# Designing a minibinder against PrtI

The target is the ECF sigma factor PrtI from Gammaproteobacteria.

Target sequence: MNELDDEQLRQMLQRLRRFALWLTREASSADDLVQATLERALSRRAQQREDASLRAWLFSILHRQFIDGKRRERRQARWLAWFGRGEEAGSNTEDIVVAQSGLAAFAQLPTEQRALLLLVSVEGLSYKEAAQALDVPIGTIMSRLSRARAAMRELAEGNTPPPALRRLK

Starting minibinder: SIYDYLRSIIDALREYLNGILENNPDLTENQRLIIESFLSDLDTLEAKVDAAEEEDTDDSRDDITLRVLVDRNYVLERIKIMFNQ

Predicted structure:
């Protein structure tokens, strides 16, 4: 009944993978996260008829899996630090992010601000859908989005400052 | 304008992807389908640039700018993995 045609499914998978890449900042972890998301979605498909759209629901599963994975990584890192030398493995996040001009500011944002901007500005989720995907109140979405946009503008300001700003300095 | 700049990015990506299709007859079916899907996505993206220009607010400008840059980054990384690993 809720069958997607091949093009719609391909598009949804690409969108999930893109989101995962910016959360994990590492390609193999992002692929694992997308696969885990699809497996969880299939086991919980009866819950799809909640208020959230299919897209918002899938993003919520992916985000929750990411959070759970971070908790496991912190436990594992503490365990390794206890028994090992405390070296940080897999901390290189540059494989996913092209550190070109224009995205450096985005890459420097805290992960939850990046996630919000991806959902609203890139994936086009409504504020209600984004609130459901991130499991926060809708008022929190509005204030976080305003702050995330301001942070982006401030971090990007040094690239090509307006002439008026240069005069003020 | 910023919208013309964003369109130039999309046009450059389109030219790049079409060049891959023209110059690599040995592409697998899966590789060809992925590249063709990116080209289709770029058509949709350009329509969104047009819509953002029509609205022309600070938020719509910031949103579409981020969207185009994120889409470019994703396409380039996928192509890099496809051929260079």
């Amino acid at each position: 009944m809720n069958e997607l045609d091949d093009e719609q499914l391909r598009q949804m998978l690409q969108r999930l993978r893109r989101f995962a890449l910016w959360l994990t900042r590492e390609a193999s972890s992002a692929d694992d996260l997308v696969q885990a998301t699809l497996e969880r979605a299939l086991s919980r498909r009866a819950q799809q008829r909640e208020d959230a759209s299919l897209r918002a629901w899938l993003f919520s599963i992916l985000h929750r899996q990411f959070i759970d994975g971070k908790r496991r990584e912190r436990r594992q890192a503490r365990w390794l630090a206890w028994f090992g030398r405390g070296e940080e493995a897999g901390s290189n996040t540059e494989d996913i992010v092209v550190a070109q001009s224009g995205l450096a500011a985005f890459a420097q944002l805290p992960t939850e601000q990046r996630a919000l901007l991806l959902l609203v500005s890139v994936e086009g989720l409504s504020y209600k859908e984004a609130a459901q995907a991130l499991d926060v109140p809708i008022g929190t979405i509005m204030s976080r989005l305003s702050r995330a946009r301001a942070a982006m503008r401030e971090l990007a300001e040094g690239n090509t400052p307006p002439p008026a700003l240069r005069r003020l300095k | 304008s910023i919208y013309d700049y964003l369109r130039s990015i999309i046009d450059a990506l389109r030219e790049y992807l079409n060049g891959i299709l023209e110059n690599n007859p040995d592409l697998t079916e899966n590789q060809r389908l992925i590249i063709e899907s990116f080209l289709s996505d770029l058509d949709t993206l350009e329509a969104k640039v047009d819509a953002a220009e029509e609205e022309d607010t600070d938020d719509s400008r910031d949103d579409i700018t981020l969207r185009v840059l994120v889409d470019r980054n994703y396409v380039l990384e996928r192509i890099k993995i496809m051929f260079n690993q």

Every structure and binding outcome here comes from prediction, and none has been measured.

## Design 1: Asp63→Phe, Leu66→Phe

With Asp63→Phe and Leu66→Phe, predicted binding is much weaker than for the starting design. Both sit on the binder's third helix, where Asp63 hydrogen-bonds to target Ser121 and forms a salt bridge with Arg149, while Leu66 rests against target Phe106, Leu117 and Val122. The variant has no reliable binding pose. Phenylalanine cannot make aspartate's polar bonds and may crowd the leucine site. The start remains the working design.

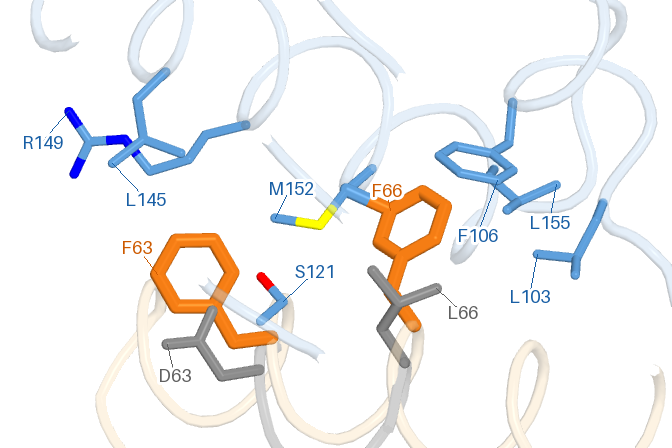
Leu66→Phe and Asp63→Phe near target Phe106, Ser121 and Arg149, with old side chains gray, new ones orange and target residues blue. In every panel, a dashed line is a polar contact in that particular model; the text goes by what most predictions agree on, which may be fewer bonds.

## Design 2: Leu66→Met, Glu77→Arg

Leu66→Met with Glu77→Arg comes out far behind in the prediction. Binder Glu77 has no steady contact to lose, so suspicion falls on methionine, which is hydrophobic but more flexible than leucine. The model cannot place this binder convincingly, leaving the cause uncertain.

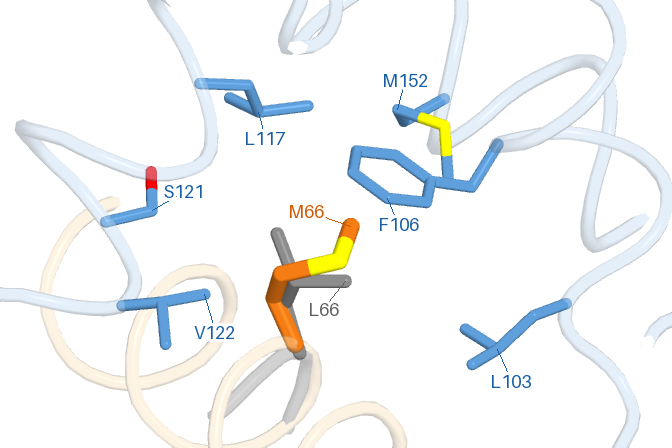
Leu66→Met among target Phe106, Leu117 and Val122.

## Design 3: Tyr74→Leu, Arg78→Lys

The design carrying Tyr74→Leu and Arg78→Lys is expected to be a weaker binder. Tyrosine lies against target Arg18 and Leu21, whereas leucine only grazes Arg18. Lys78 makes no lasting contact, removing a like-charge encounter with target Arg17, and the binder shifts so that its Asn73 meets target Trp22. Losing the broad ring probably outweighs those gains.

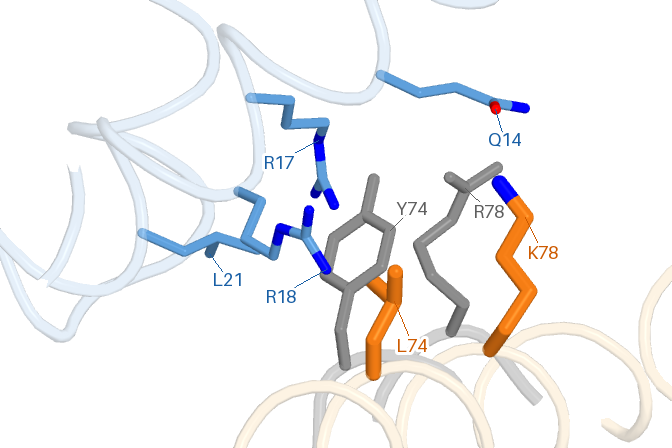
Tyr74→Leu and Arg78→Lys beside target Arg17, Arg18 and Leu21.

## Design 4: Asp63→Gly, Leu66→Thr

Combining Asp63→Gly and Leu66→Thr makes predicted binding far weaker. No dependable pose emerges. Glycine gives up the side-chain bonds to target Ser121 and Arg149 and tends to loosen helices, while threonine offers less hydrophobic surface than leucine.

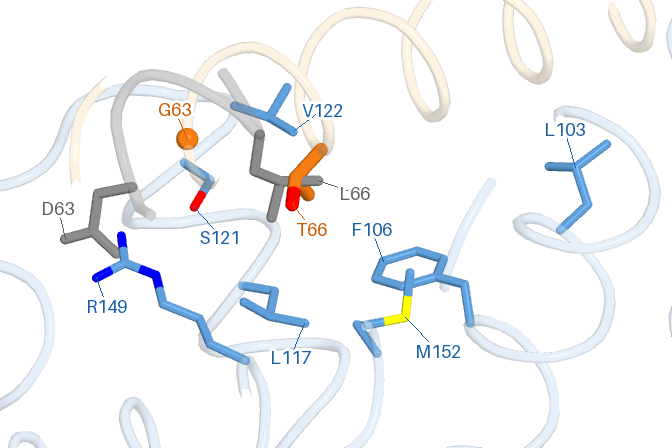
Leu66→Thr and Asp63→Gly near target Leu117, Ser121, Val122 and Arg149.

## Design 5: Phe38→Leu, Leu69→His, Glu77→Leu, Arg78→Trp

Together, Phe38→Leu, Leu69→His, Glu77→Leu and Arg78→Trp fall far behind in the prediction. Of the original residues, Leu69 has the clearest hydrophobic contact, with target Leu103, while Phe38 on the second helix only brushes target Gln14. Polar histidine may suit Leu103 poorly, but with four replacements and no credible pose, blame cannot be assigned.

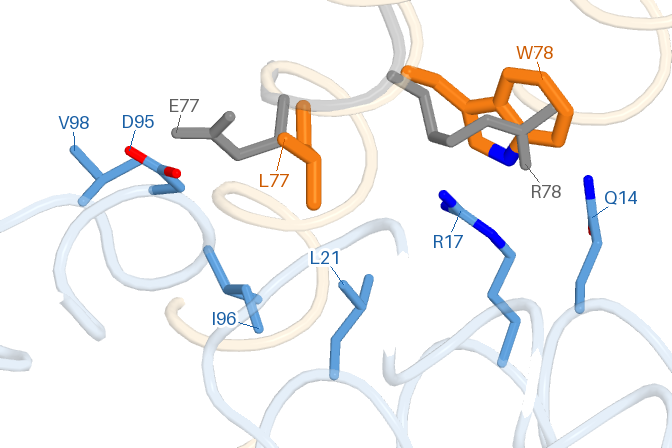
Arg78→Trp and Glu77→Leu, overlaid on the earlier design's pose, near target Gln14, Arg17 and Leu21.

## Design 6: Arg67→His, Ile81→Ala

With Arg67→His and Ile81→Ala, the design is expected to be a much stronger binder. Arg67 hydrogen-bonds to the backbone of target Val122 but brings positive charge close to target Arg18. Histidine, usually neutral, loses that bond and the repulsion while still touching Val122. Binder Val70 also gains target Leu118, and binder Glu77 pairs with target Arg17.

Position 81 has no steady contact either way, so charge relief is the likelier explanation, though it is not tested alone. Both replacements enter the working design.

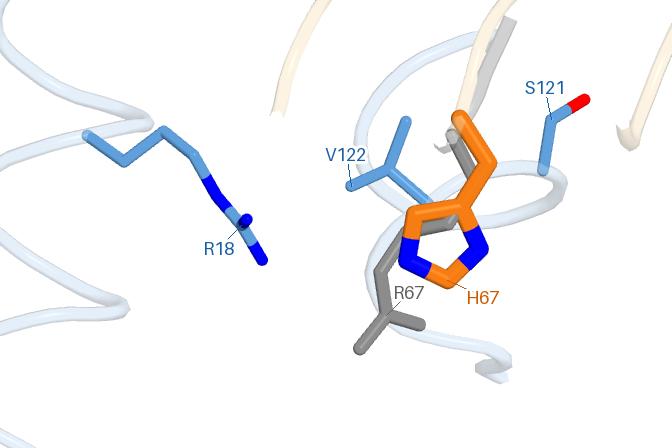
Arg67→His beside target Arg18, Ser121 and Val122.

## Design 7: Asp58→Tyr, Asp59→His, Val70→Asn, Tyr74→Leu

Predicted binding is much weaker after Asp58→Tyr, Asp59→His, Val70→Asn and Tyr74→Leu. Tyr58 gains packing against target Arg153, but His59 forfeits salt bridges to Arg149 and Arg153. Asn70 hydrogen-bonds to target Trp22 while losing Arg18 and Leu118, and Leu74 touches only target Gln14. Binder Leu66 also loses target Leu117. The new contacts apparently cannot cover such widespread losses.

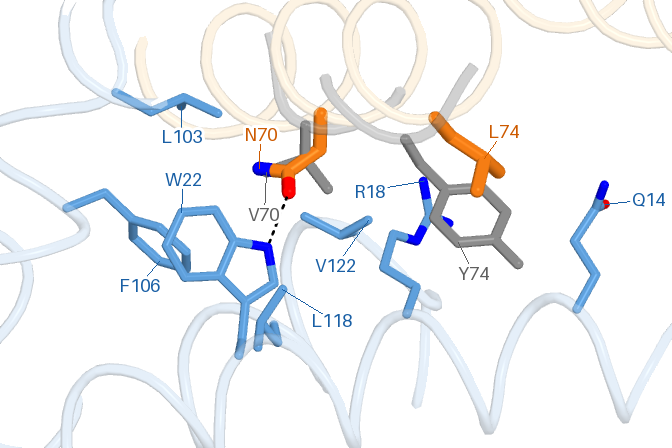
Val70→Asn and Tyr74→Leu near target Gln14, Arg18, Trp22 and Val122.

## Design 8: His67→Arg, Arg72→Tyr

His67→Arg plus Arg72→Tyr comes out far behind the working design in the prediction. In a shifted pose, Arg67 recovers its backbone bond to target Val122 but sits near both Arg15 and Arg18 of the target. Tyr72 loses arginine's packing and backbone hydrogen bond with target Ser101. The result fits charge repulsion at 67, although either replacement could contribute.

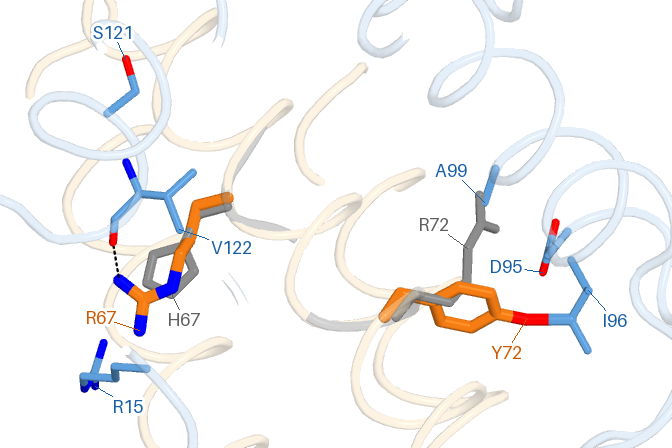
Arg72→Tyr and His67→Arg, with the old binder overlaid on the new pose, near target Arg15, Ala99 and Val122.

## Design 9: Asn30→Asp, Val70→Arg

Asn30→Asp and Val70→Arg give what is expected to be a far weaker binder. Asn30 only skims target Arg10, but Val70 nestles against target Arg18, Leu118 and Val122. A long, positive side chain probably fits badly between hydrophobic residues and another arginine, and the binder finds no well-defined position.

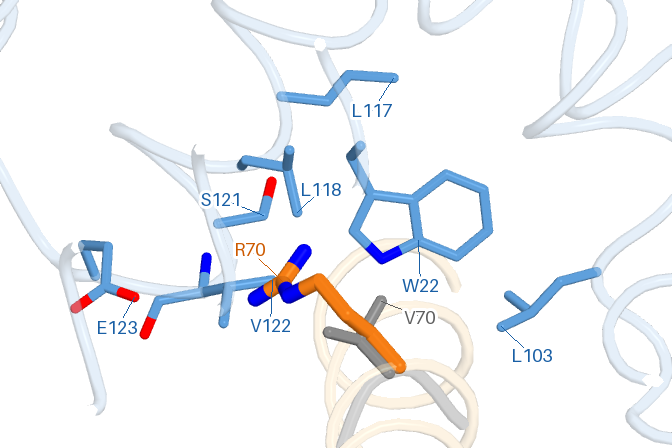
Val70→Arg, overlaid on the earlier design's pose, near target Trp22, Leu118 and Val122.

## Design 10: Asn30→Ile, Leu66→Tyr

For Asn30→Ile with Leu66→Tyr, predicted binding is much weaker. Position 30 has little contact to give up, whereas tyrosine brings a rigid ring and a hydroxyl to the patch formed by target Phe106, Leu117 and Val122. A poor fit there is plausible, though the pose is too uncertain to show it.

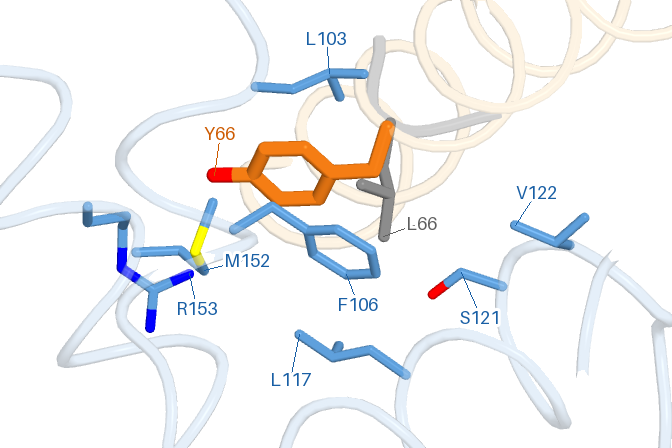
Leu66→Tyr among target Phe106, Leu117 and Val122.

## Design 11: Asp59→Glu, Tyr74→Gln, Glu77→Arg, Arg78→Leu

The set Asp59→Glu, Tyr74→Gln, Glu77→Arg and Arg78→Leu comes out behind in the prediction. Glu59 keeps the salt bridge to target Arg149 but not Arg153. Gln74 retains target Arg18 while losing Gln14 and Leu21. Arg77 trades a salt bridge with target Arg17 for packing against Leu21, and Leu78 sheds both a hydrogen bond to Gln14 and the repulsion from Arg17. The losses probably add up.

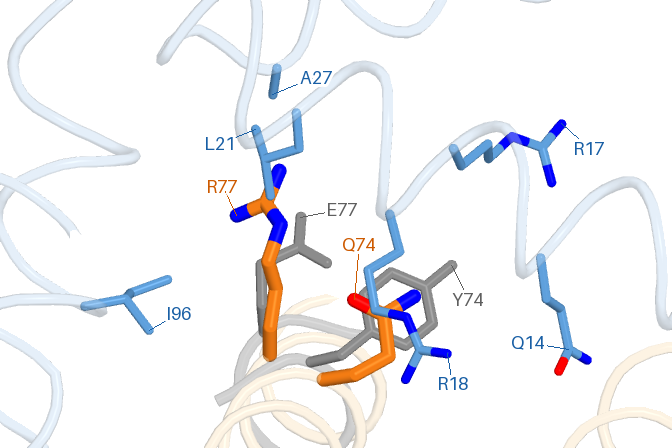
Tyr74→Gln and Glu77→Arg near target Gln14, Arg17, Arg18 and Leu21.

## Design 12: Leu66→Val, Arg78→Lys

With Leu66→Val and Arg78→Lys, the design is expected to be a much weaker binder. The shorter valine still touches target Phe106 but no longer reaches Leu117 or Val122, suggesting that this site needs reach as well as hydrophobicity. Lys78 loses the hydrogen bond to target Gln14 and remains near the positive Arg17. Binder His67 gains a bond to target Ser121's backbone, evidently too little to compensate.

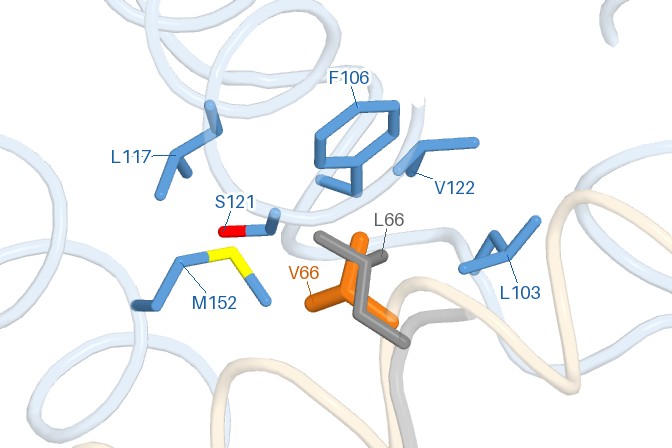
Leu66→Val among target Phe106, Leu117 and Val122.

## Design 13: Leu33→Asn, Leu66→Pro, Tyr74→Phe, Glu77→Arg

Leu33→Asn, Leu66→Pro, Tyr74→Phe and Glu77→Arg leave predicted binding far weaker. No trustworthy pose results. Proline at 66 could kink the main binding helix, phenylalanine cannot make tyrosine's hydrogen bond to target Gln14, and Arg77 cannot pair with target Arg17. Binder Leu33 has only a glancing contact with target Arg10 to lose.

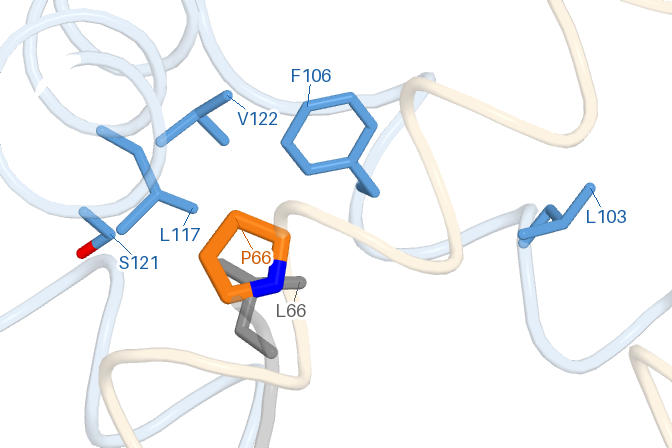
Leu66→Pro near target Phe106, Leu117 and Val122.

## Design 14: Asp63→Tyr, Arg72→Ser

Asp63→Tyr with Arg72→Ser lands far behind in the prediction. The model no longer settles on a binding mode. Tyrosine lacks the charge to pair with target Arg149, and serine is probably too short to reach target Ser101's backbone, so two polar anchors may go at once.

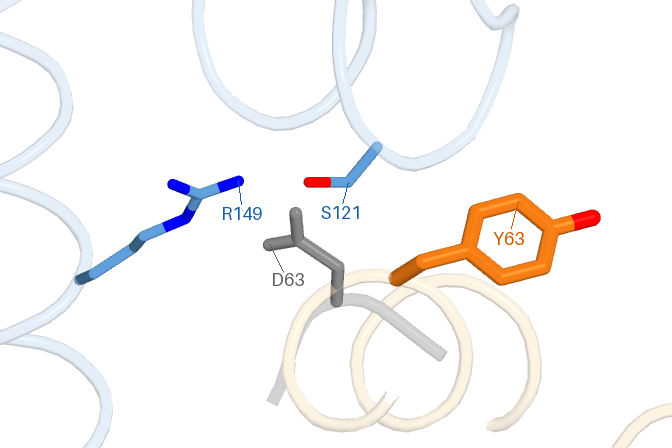
Asp63→Tyr beside target Ser121 and Arg149.

## Design 15: Asp62→Phe, Lys80→Ser

After Asp62→Phe and Lys80→Ser, predicted binding is stronger. Asp62 forms a salt bridge with target Arg153, whereas phenylalanine lies against target Leu117, Arg149, Met152 and Arg153. Arginine's hydrocarbon stem and flat tip can both accommodate a ring, so broader packing plausibly repays the lost charge pair. Ser80 gives up only a faint contact with target Thr93.

As the pose shifts, binder Tyr5, Leu33 and Val70 gain target Ile96, Arg10 and Phe106 respectively, while binder Arg72 loses its bond to target Ser101. The working design takes both replacements.

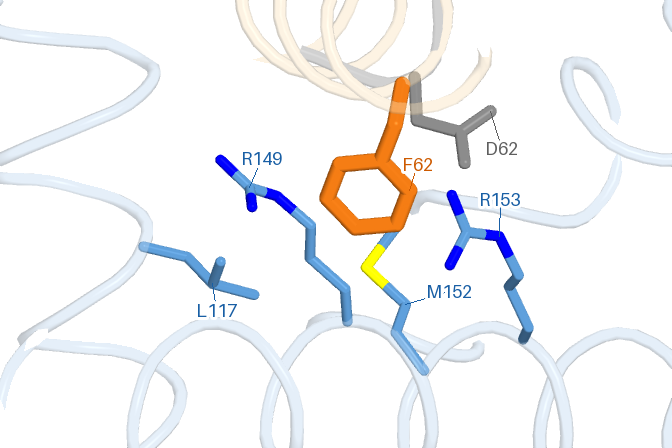
Asp62→Phe, with the old binder overlaid on the new pose, beside target Leu117, Arg149, Met152 and Arg153.

## Design 16: Tyr5→Leu, Leu66→Arg

The design with Tyr5→Leu and Leu66→Arg is expected to be a far weaker binder. Tyr5, on the first helix, rests on target Ile96, and Leu66 now touches target Met152 as well as Phe106, Leu117 and Val122. Burying a charge among those residues is likely costly, which may explain why no clear pose forms.

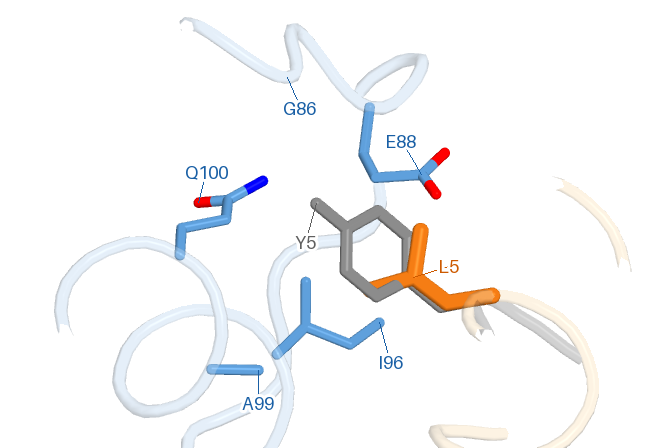
Tyr5→Leu, overlaid on the earlier design's pose, near target Ile96, Ala99 and Gln100.

## Design 17: Leu69→Val, Glu77→Gln

Predicted binding becomes much weaker with Leu69→Val and Glu77→Gln. Valine touches target Ala99 in place of Leu103. Glutamine still lies against target Trp82 but, being neutral, loses the salt bridge to Arg17, which binder Arg78 now presses against. Both the lost hydrophobic contact and the unbalanced positive charge may matter.

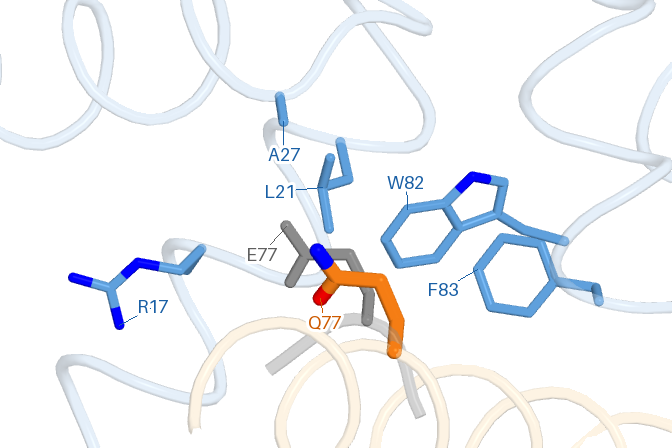
Glu77→Gln near target Arg17, Leu21 and Trp82.

## Design 18: Ser37→Asp, Asp71→Asn, Glu77→Arg, Arg78→Glu

Ser37→Asp, Asp71→Asn, Glu77→Arg and Arg78→Glu together come out ahead in the prediction. Glu78 takes over the salt bridge to target Arg17, replacing a like-charge encounter, while Arg77 packs against target Leu21. Ser37 only brushes target Gln11, but Asp37 pairs with target Arg10, albeit near the negative Glu7. Asn71 gives up a salt bridge to target Arg18.

The binder shifts, restoring its Arg72 bond to target Ser101 while losing its Tyr5 contact with target Ile96 and its Val70 contact with target Phe106. Better charge matching is a reasonable inference, though no replacement is isolated. All four are kept.

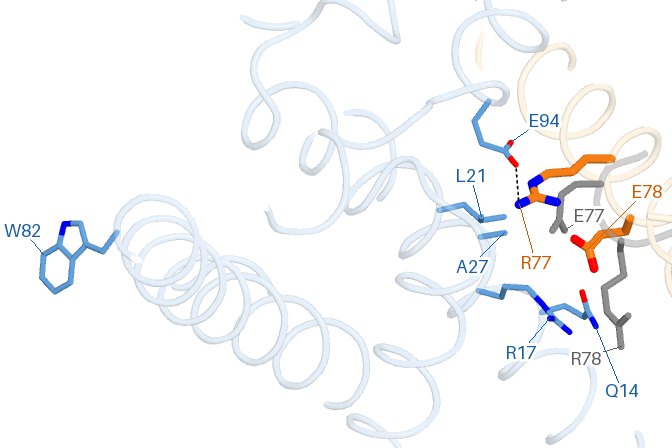
Glu77→Arg and Arg78→Glu near target Gln14, Arg17, Leu21 and Trp82.

## What the predictions favor

Design 18 is the best overall, combining its replacements with those of designs 6 and 15. Its interface is modelled with confidence, and it is expected to be a much stronger binder than the start.

Final sequence: SIYDYLRSIIDALREYLNGILENNPDLTENQRLIIEDFLSDLDTLEAKVDAAEEEDTDDSRFDITLHVLVNRNYVLREISAMFNQ

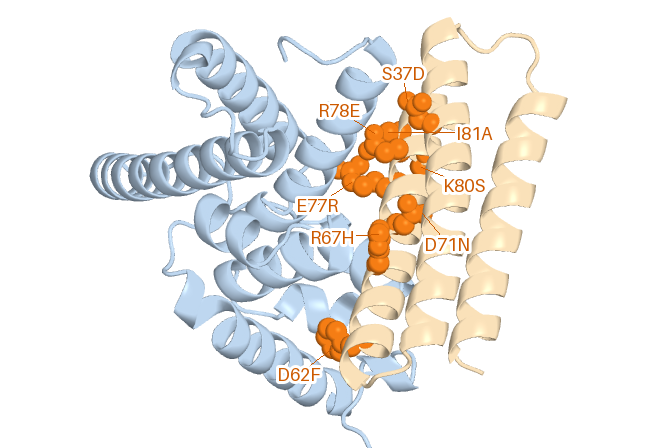
The whole final complex, with the target pale blue, the binder pale orange and side chains that differ from the start as orange spheres.

Since replacements always come in groups, these preferences are inferences. The predictions favor a hydrophobic stripe along the binder's third helix: Phe62 against target Leu117 and Met152, Leu66 against target Phe106, Leu117 and Val122, Leu69 against target Leu103, and Val70 against target Val122. Every design replacing Leu66 falls far behind in the prediction, even with methionine. Binder Tyr74 extends the stripe, covering target Arg18 and Leu21 while hydrogen-bonding to Gln14 and Arg17.

Around that stripe, the predictions favor acids facing the target's arginines: binder Asp59 and Asp63 at Arg149, Glu78 at Arg17, Asp37 at Arg10 and Asp41 at Arg15. On the binder, histidine suits position 67, and Arg77 is accommodated when Glu78 pairs with the target's Arg17. They disfavor positive charge beside target Arg18, polar or charged residues at binder positions 66, 69 and 70, losing the acid at 63, and giving up the tyrosine at 74.